Q: The target is a flowering-plant dynein light chain: MVVEARKSVSHVETNLASVVAFLQVKVMVADMPGFMQVHAFRCARRTYDSLEKFSSKHMAYNMKKEFDKVYGPAWHCIVGSNFGSFVTHATGCFLYFSMEKLYILLFKTKVQKATD

The starting nanobody is: EVQLQASGGGFVQPGGSLRLSCAASGYTVSTYTMGWFRQAPGKEREFVSAIYGRRSGSTYYADSVKGRFTISRDNSKNTVYLQMNSLRAEDTATYYCAPIRITLSGPYPFTVDYWGQGTQVTVSS

This is the structural model for those sequences.
């Protein structure tokens, strides 16, 4: 039987702590506003769960594309189970977290076109 | 047409066990994140458990049921289950299954677009 669509009155809200617990993410390092962190976690979970075959490249692409679209370029995203990193990033635009044994690095740099 | 039918409810004494089933038609349960929810009289519907879709198979439980309830999926029967052990009076509710869609914005981290009929679980001595 199909019932009419409706919004759930959920006990899980979009505050940072609730989202981290529900989406089963662990934040390693953050220099990023809470609402942007929540956006990143939702994007990561939705991408991971929706892909028929997991691809870290597809996940990184989807996250970067979403963040470029919503917050402006230039975002960068790295997804892997084991990597070292050291990056320079715009203030308030850096997030390093894990989900499903993957580590996800997401950060923004200033776009500056070469003079040509 | 999408249909969701939760079943397997009943009357049980405290400490007892029940297994709920959620049969779906019109889509494949292994593709989506599937959730169990419950609503006690006079209360709002609350999240119980989820099994994450596709490749993950990870599970998540509300604190109130962790360790007592187990969500699982049988793809050959296109069915999701909720094994409920060590039942308590506070577990009395109508239980619903539903596909969960993770949202990118809005006040909640997910939404449920469609609800099926629920199944009643009553835990009382």
């Amino acid at each position: 039987m199909v019932v009419e669509a409706r919004k759930s009155v959920s006990h899980v809200e979009t505050n940072l702590a609730s989202v981290v617990a529900f989406l089963q993410v662990k934040v390693m390092v953050a220099d990023m506003p809470g609402f942007m962190q929540v956006h990143a976690f939702r994007c990561a979970r939705r991408t991971y769960d929706s892909l028929e075959k997991f691809s870290s490249k597809h996940m990184a692409y989807n996250m970067k594309k979403e963040f470029d679209k919503v917050y402006g370029p230039a975002w960068h995203c790295i997804v892997g189970s084991n990597f070292g990193s050291f990056v320079t990033h715009a203030t308030g635009c850096f997030l390093y977290f894990s989900m499903e044994k993957l580590y996800i690095l997401l950060f923004k740099t200033k776009v500056q076109k070469a003079t040509d | 047409e999408v249909q969701l039918q939760a079943s397997g409810g009943g009357f049980v004494q405290p400490g007892g066990s029940l297994r709920l089933s959620c049969a779906a038609s019109g889509y494949t349960v292994s593709t989506y994140t599937m959730g169990w929810f419950r609503q006690a009289p006079g209360k709002e519907r609350e999240f119980v458990s989820a099994i994450y879709g596709r490749r993950s198979g990870s599970t998540y439980y509300a604190d109130s049921v962790k360790g007592r309830f187990t969500i699982s999926r049988d793809n050959s029967k296109n069915t999701v289950y909720l094994q409920m052990n060590s039942l308590r009076a506070e577990d009395t509710a109508t239980y619903y299954c539903a596909p969960i869609r993770i949202t990118l914005s809005g006040p909640y981290p997910f939404t449920v677009d469609y609800w099926g009929q629920g199944t009643q679980v009553t835990v009382s001595s």

A: All structures and binding effects here are model predictions, not measurements.

Q: Numbering each chain sequentially, what if nanobody tyrosine 52 goes to aspartate and tyrosine 108 to isoleucine?

A: Tyr52 in CDR2 hydrogen-bonds to the target's Phe22 backbone and lies against its Arg45 and Asp49; Tyr108 in CDR3 bonds through its backbone to target Arg42. Predicted binding is greatly reduced. No reliable pose emerges, so neither edit can be singled out.

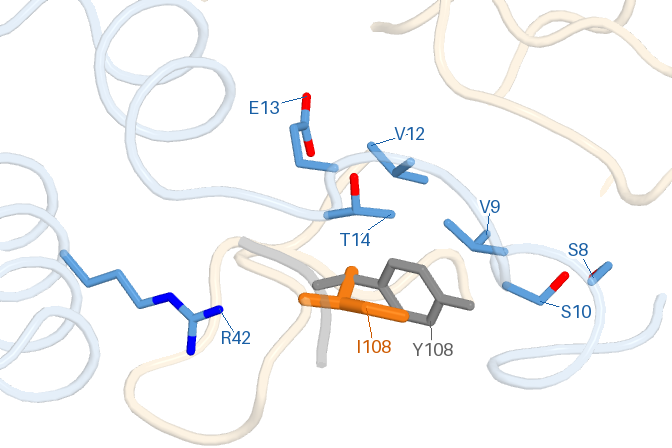
Tyrosine 108 to isoleucine near target Val12, Thr14 and Arg42, with the old side chain gray, the new orange and target residues blue. Throughout, dashed lines are the polar contacts of just the one model drawn; the description keeps to bonds found in a majority of the models.

Q: What about valine 112 to isoleucine?

A: This CDR3 valine grazes target Arg6. Predicted binding is essentially unchanged. Isoleucine only brushes target Ala5 and Arg6, probably too lightly to matter.

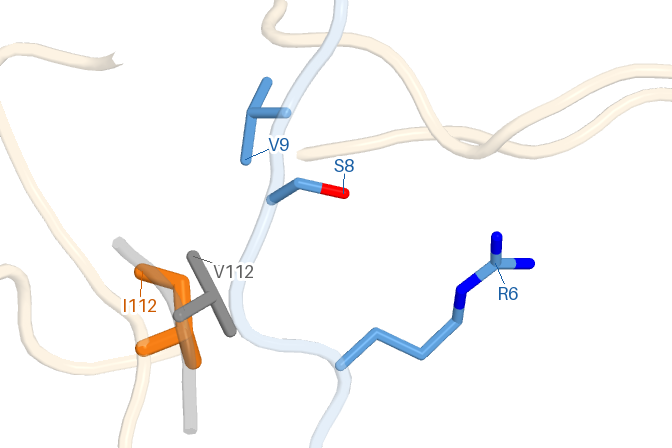
Valine 112 to isoleucine near target Arg6, Ser8 and Val9.

Q: Tyrosine 52 to phenylalanine, with glycine 106 to serine?

A: Tyr52 bonds to target Phe22, and the backbone of CDR3's Gly106 to target Arg42. The pair is predicted to be harmless. Ser106 keeps its bond, while Phe52 packs against target Phe22, Leu23, Gln24 and Arg45, perhaps offsetting lost hydrogen bonds.

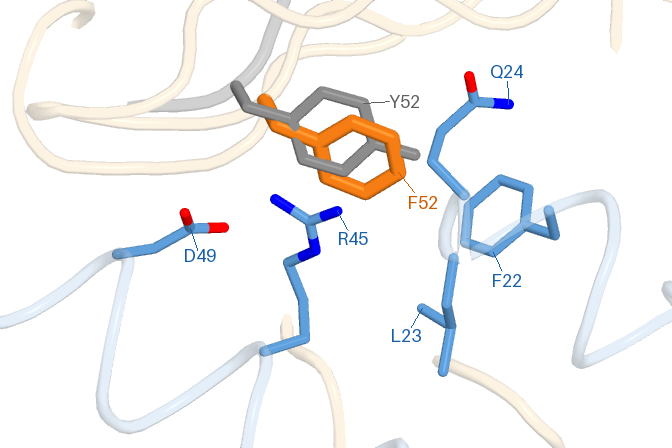
Tyrosine 52 to phenylalanine near target Phe22, Leu23 and Arg45.

Q: Serine 105 to leucine and aspartate 113 to asparagine, both in CDR3?

A: Ser105's backbone bonds to target Arg42; Asp113 skims target Glu4 and Ala5. Computed binding holds steady. Leu105 reaches target His39 and keeps the bond, which needs no serine side chain. Asn113 just grazes target Val2.

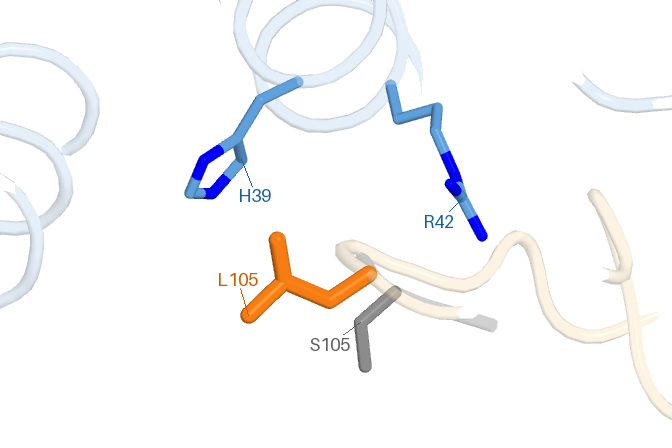
Serine 105 to leucine beside target His39 and Arg42.

Q: How about threonine 33 to glycine with proline 109 to serine?

A: Thr33 in CDR1 brushes target Asp49, and Pro109 in CDR3 rests on target Val12, Glu13 and Phe22. The modelled interface deteriorates sharply, leaving no dependable pose. Both edits may loosen their loops.

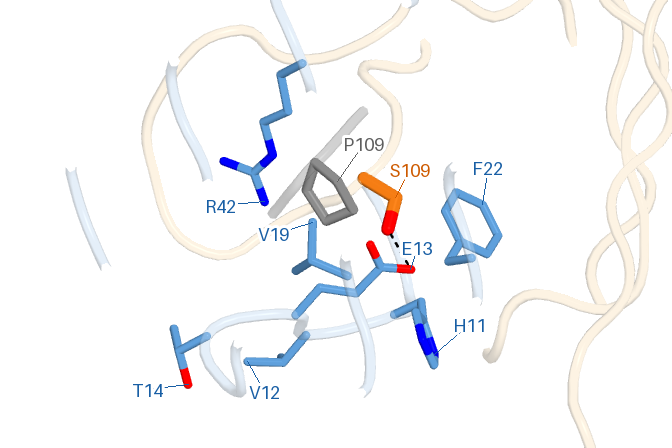
Proline 109 to serine near target Val12, Glu13 and Phe22.

Q: And arginine 55 to serine?

A: Arg55 in CDR2 lies along target Tyr48 and Leu51 through Phe54, bonding to the backbone there. Predicted binding is improved, and this mutant becomes the current lead. Ser55 makes no lasting contact, but nanobody Arg54 now meets target Tyr48, and Thr33 bonds to target Asp49. Removing a bulky, charged neighbour may let Arg54 settle.

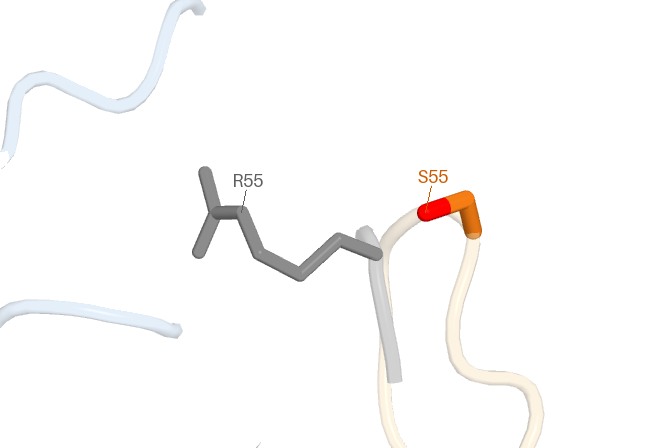
Arginine 55 to serine, with the old binder laid onto the new pose and no target residue close enough to draw.

Q: Threonine 111 to serine?

A: This CDR3 residue has no stable target partner. The edit is predicted to be harmless. Serine has none either, which likely explains the indifference.

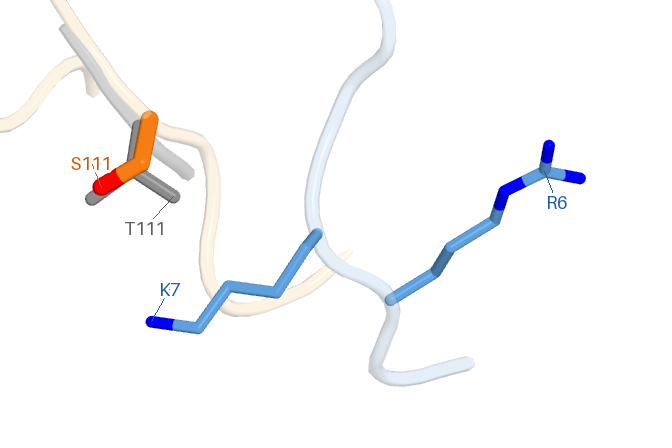
Threonine 111 to serine near target Arg6 and Lys7.

Q: What of threonine 59 to asparagine plus threonine 103 to phenylalanine?

A: Thr59 in CDR2 grazes target Gln24; Thr103 in CDR3 holds target Arg42 through both backbone and side chain. Computed binding goes down steeply, with no trustworthy pose. Replacing Thr103's hydroxyl with a large ring may disrupt that grip, though either edit could be responsible.

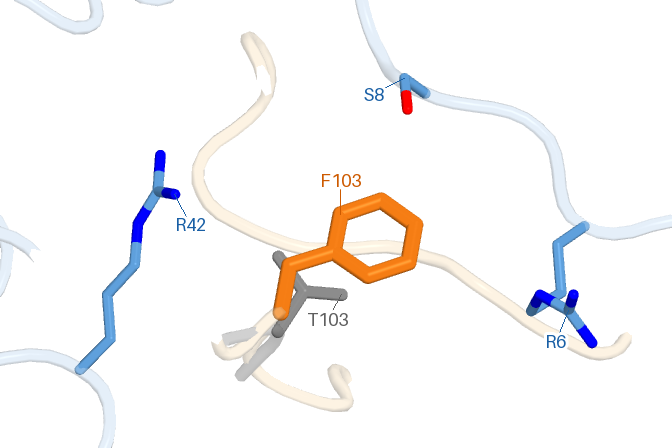
Threonine 103 to phenylalanine near target Arg6, Ser8 and Arg42.

Q: Isoleucine 102 to phenylalanine?

A: Ile102 in CDR3 touches target Leu23, Arg42, Arg45 and Arg46, and its backbone bonds to the last. Predicted binding is stronger, so the edit joins the current lead. Phe102 contacts target Phe22, Leu23, Arg45, Arg46 and Asp49, and its ring plausibly suits the hydrophobic pair. Nanobody Arg101 also loses a close, like-charge approach to target Arg46.

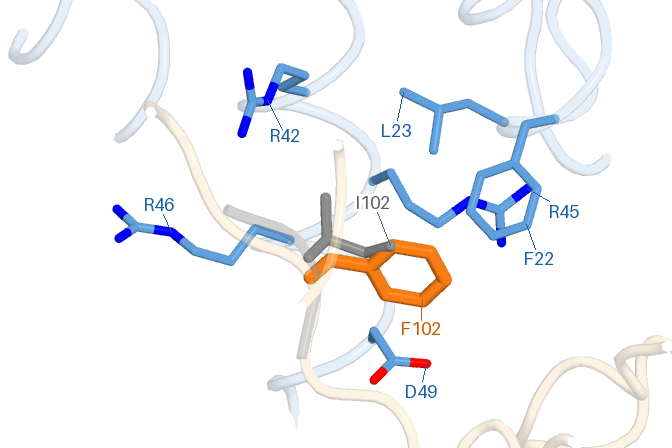
Isoleucine 102 to phenylalanine among target Phe22, Leu23, Arg45 and Arg46.

Q: What does isoleucine 100 to phenylalanine do?

A: Ile100 in CDR3 only skims target Asp49. Predicted binding is weaker. The ring reaches target Phe22, but framework Trp115 loses target Val9, suggesting that the extra bulk shifts the nanobody.

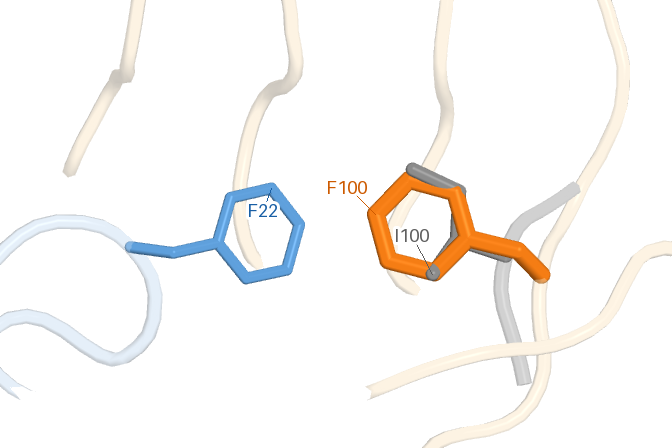
Isoleucine 100 to phenylalanine beside target Phe22.

Q: Threonine 33 to tyrosine, with phenylalanine 110 to glutamine?

A: Thr33 bonds to target Asp49, and Phe110 in CDR3 covers target Val9, Val12 and Phe22. The pair is predicted to be very harmful, and the pose becomes uncertain. Polar glutamine probably suits that hydrophobic patch poorly, though tyrosine's bulk could also contribute.

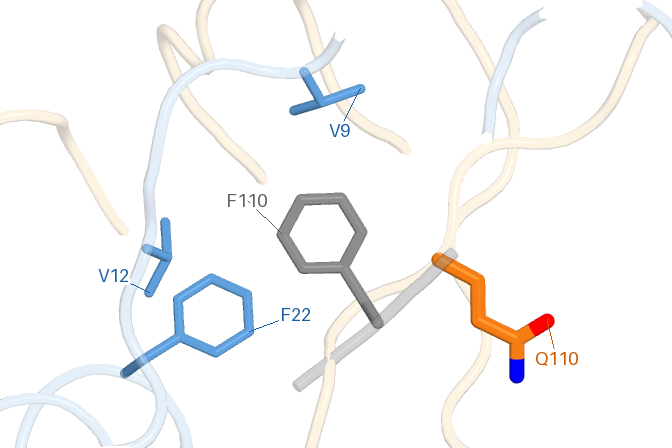
Phenylalanine 110 to glutamine, laid onto the earlier design's pose, near target Val9, Val12 and Phe22.

Q: Tyrosine 52 to leucine?

A: Tyr52 bonds to the target's Phe22 backbone and touches its Gln24 and Arg45. Computed binding goes far down. Leucine packs only against target Gln24, and framework contacts with target Ser8 and Val9 disappear. The shorter side chain seems to fit this pose poorly.

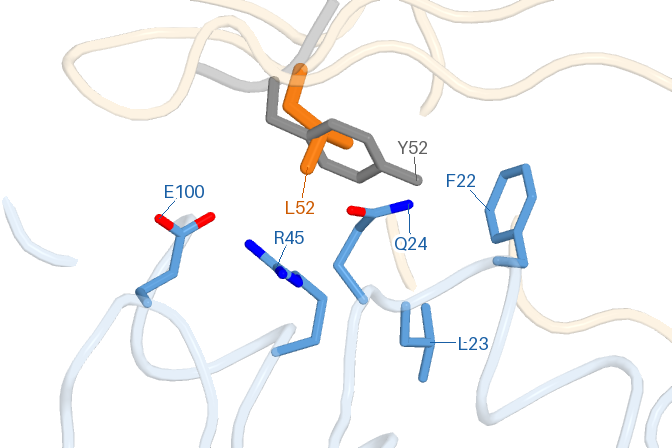
Tyrosine 52 to leucine near target Phe22, Gln24 and Arg45.

Q: And tyrosine 52 to leucine together with proline 109 to leucine?

A: Tyr52 starts with those same contacts, while Pro109 rests on target Val12 and Phe22. The modelled interface improves, and both edits enter the current lead. Leu52 now meets target Phe22, Leu23 and Arg45, and Leu109 meets target Phe22 and Arg42. Nanobody Ala50 also gains target Phe22, and Gly53's backbone bonds to target Arg45. Since Leu52 alone is harmful, Leu109 makes the difference here, perhaps by reseating both loops around Phe22.

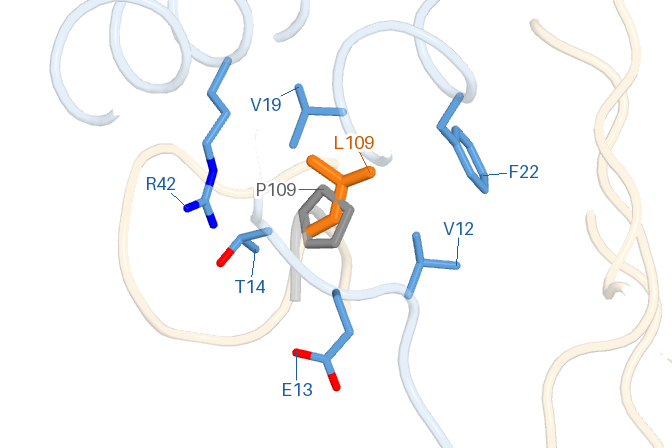
Proline 109 to leucine near target Val12, Phe22 and Arg42.

Q: Leucine 52 to phenylalanine, with glycine 106 to serine?

A: Leu52 touches target Phe22, Leu23 and Arg45; Gly106 bonds to target Arg42. Predicted binding is reduced. Ser106 keeps the bond, but Phe52 misses Leu23, and the nanobody's new Ala50 and Gly53 contacts vanish. These residues were tolerated earlier, so the fit may now be tighter.

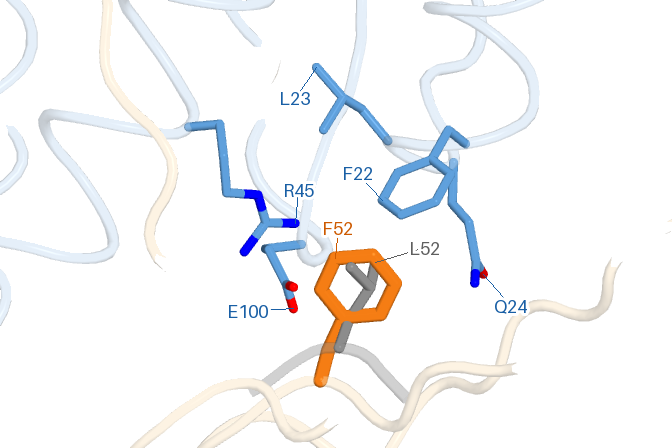
Leucine 52 to phenylalanine near target Phe22, Leu23 and Arg45.

Q: How does tyrosine 114 to tryptophan fare?

A: Tyr114, ending CDR3, has no persistent target contact. Computed binding stays about level. Tryptophan merely brushes target Val3 and Glu4, apparently adding little.

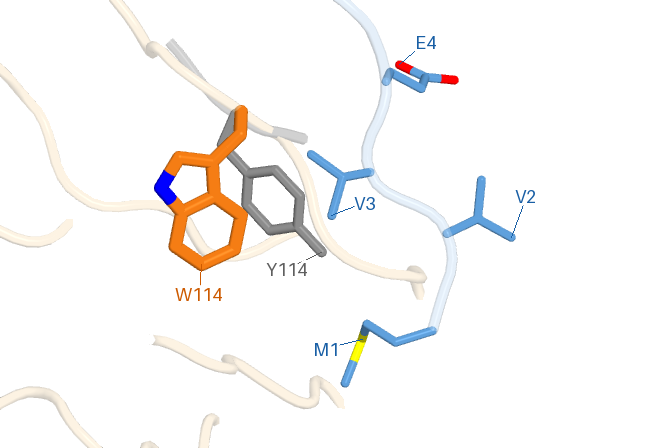
Tyrosine 114 to tryptophan near target Val3 and Glu4.

Q: Phenylalanine 110 to glutamate?

A: Phe110 sits against target Val12 and Phe22. Predicted binding is much weaker, and no convincing pose remains. The likely cost is losing the ring's packing while pushing a charge onto a hydrophobic surface.

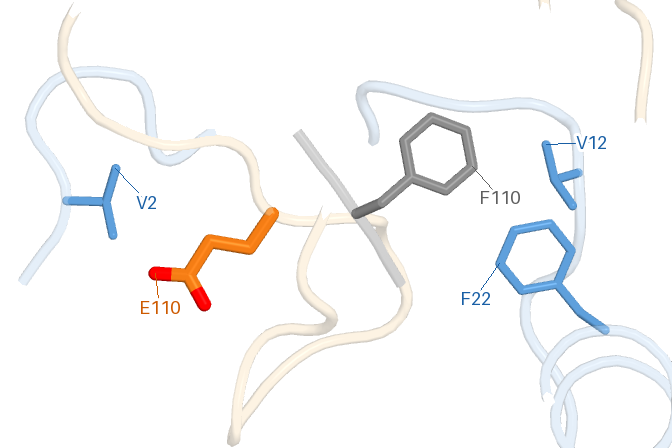
Phenylalanine 110 to glutamate near target Val12 and Phe22.

Q: Phenylalanine 102 to tyrosine, plus threonine 111 to glutamine?

A: Phe102 lies on target Phe22, Leu23 and Arg45; Thr111 grazes target Lys7. Together they are predicted to be harmful edits. Tyr102 adds target Arg46 and Asp49, and Gln111 skims target Ser8, but framework Phe37 and Trp115 both lose target Val9. That loss may outweigh the gains, though neither edit is isolated.

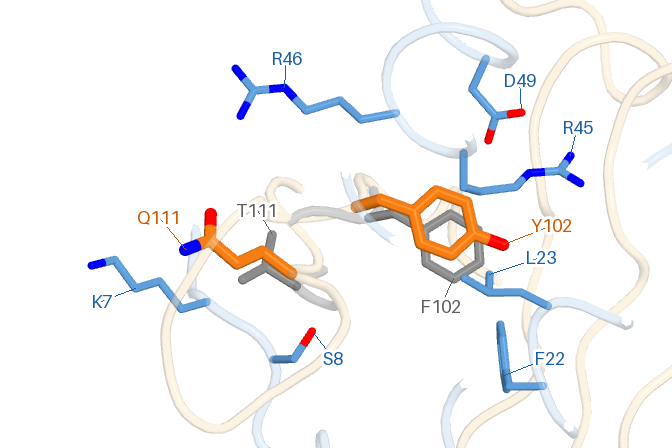
Phenylalanine 102 to tyrosine and threonine 111 to glutamine, with target Ser8, Phe22, Arg46 and Asp49.

Q: Leucine 52 to tyrosine, with arginine 54 to leucine?

A: Leu52 contacts target Phe22, Leu23 and Arg45. Arg54 in CDR2 leans on target Tyr48 and bonds to the backbones of target Asp49 and Leu51. The modelled interface deteriorates. Tyr52 regains its bond to Phe22, and Leu54 touches target Tyr48 and Glu52 but cannot replace arginine's hydrogen bonds. Losing those, or Leu52's packing, could explain the decline.

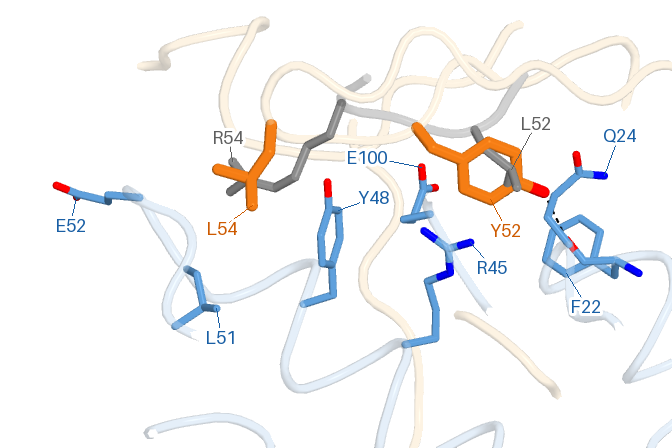
Arginine 54 to leucine and leucine 52 to tyrosine, with target Phe22, Tyr48, Leu51 and Glu52.

Q: Which design is best overall?

A: The current lead, with arginine 55 to serine, isoleucine 102 to phenylalanine, tyrosine 52 to leucine and proline 109 to leucine. Its predicted binding is far stronger than the starting nanobody's, and its interface is confidently modelled: EVQLQASGGGFVQPGGSLRLSCAASGYTVSTYTMGWFRQAPGKEREFVSAILGRSSGSTYYADSVKGRFTISRDNSKNTVYLQMNSLRAEDTATYYCAPIRFTLSGPYLFTVDYWGQGTQVTVSS

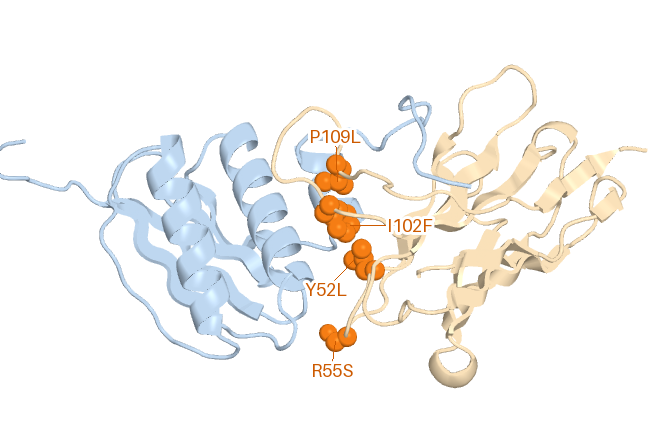
The whole final complex, target pale blue and binder pale orange, with side chains that differ from the start as orange spheres.

Q: So what does this target want from a binder?

A: The predictions favor hydrophobic side chains surrounding target Phe22: phenylalanines at nanobody positions 102 and 110 and leucines paired at 52 and 109, supported by framework Phe47 and Tyr60. They also favor keeping the polar contacts, with nanobody Thr103 and the nearby CDR3 backbone holding target Arg42, and nanobody Arg54 bonding to the target backbone. Small serine is preferred over arginine at 55, while 111, 112 and 114 tolerate conservative edits.

They argue against a charge at 110, a bulky ring at 100, and leucine at 52 without its partner at 109. Extra contacts in one place can also come with weaker predicted binding, as in the mutants whose framework slips off target Val9.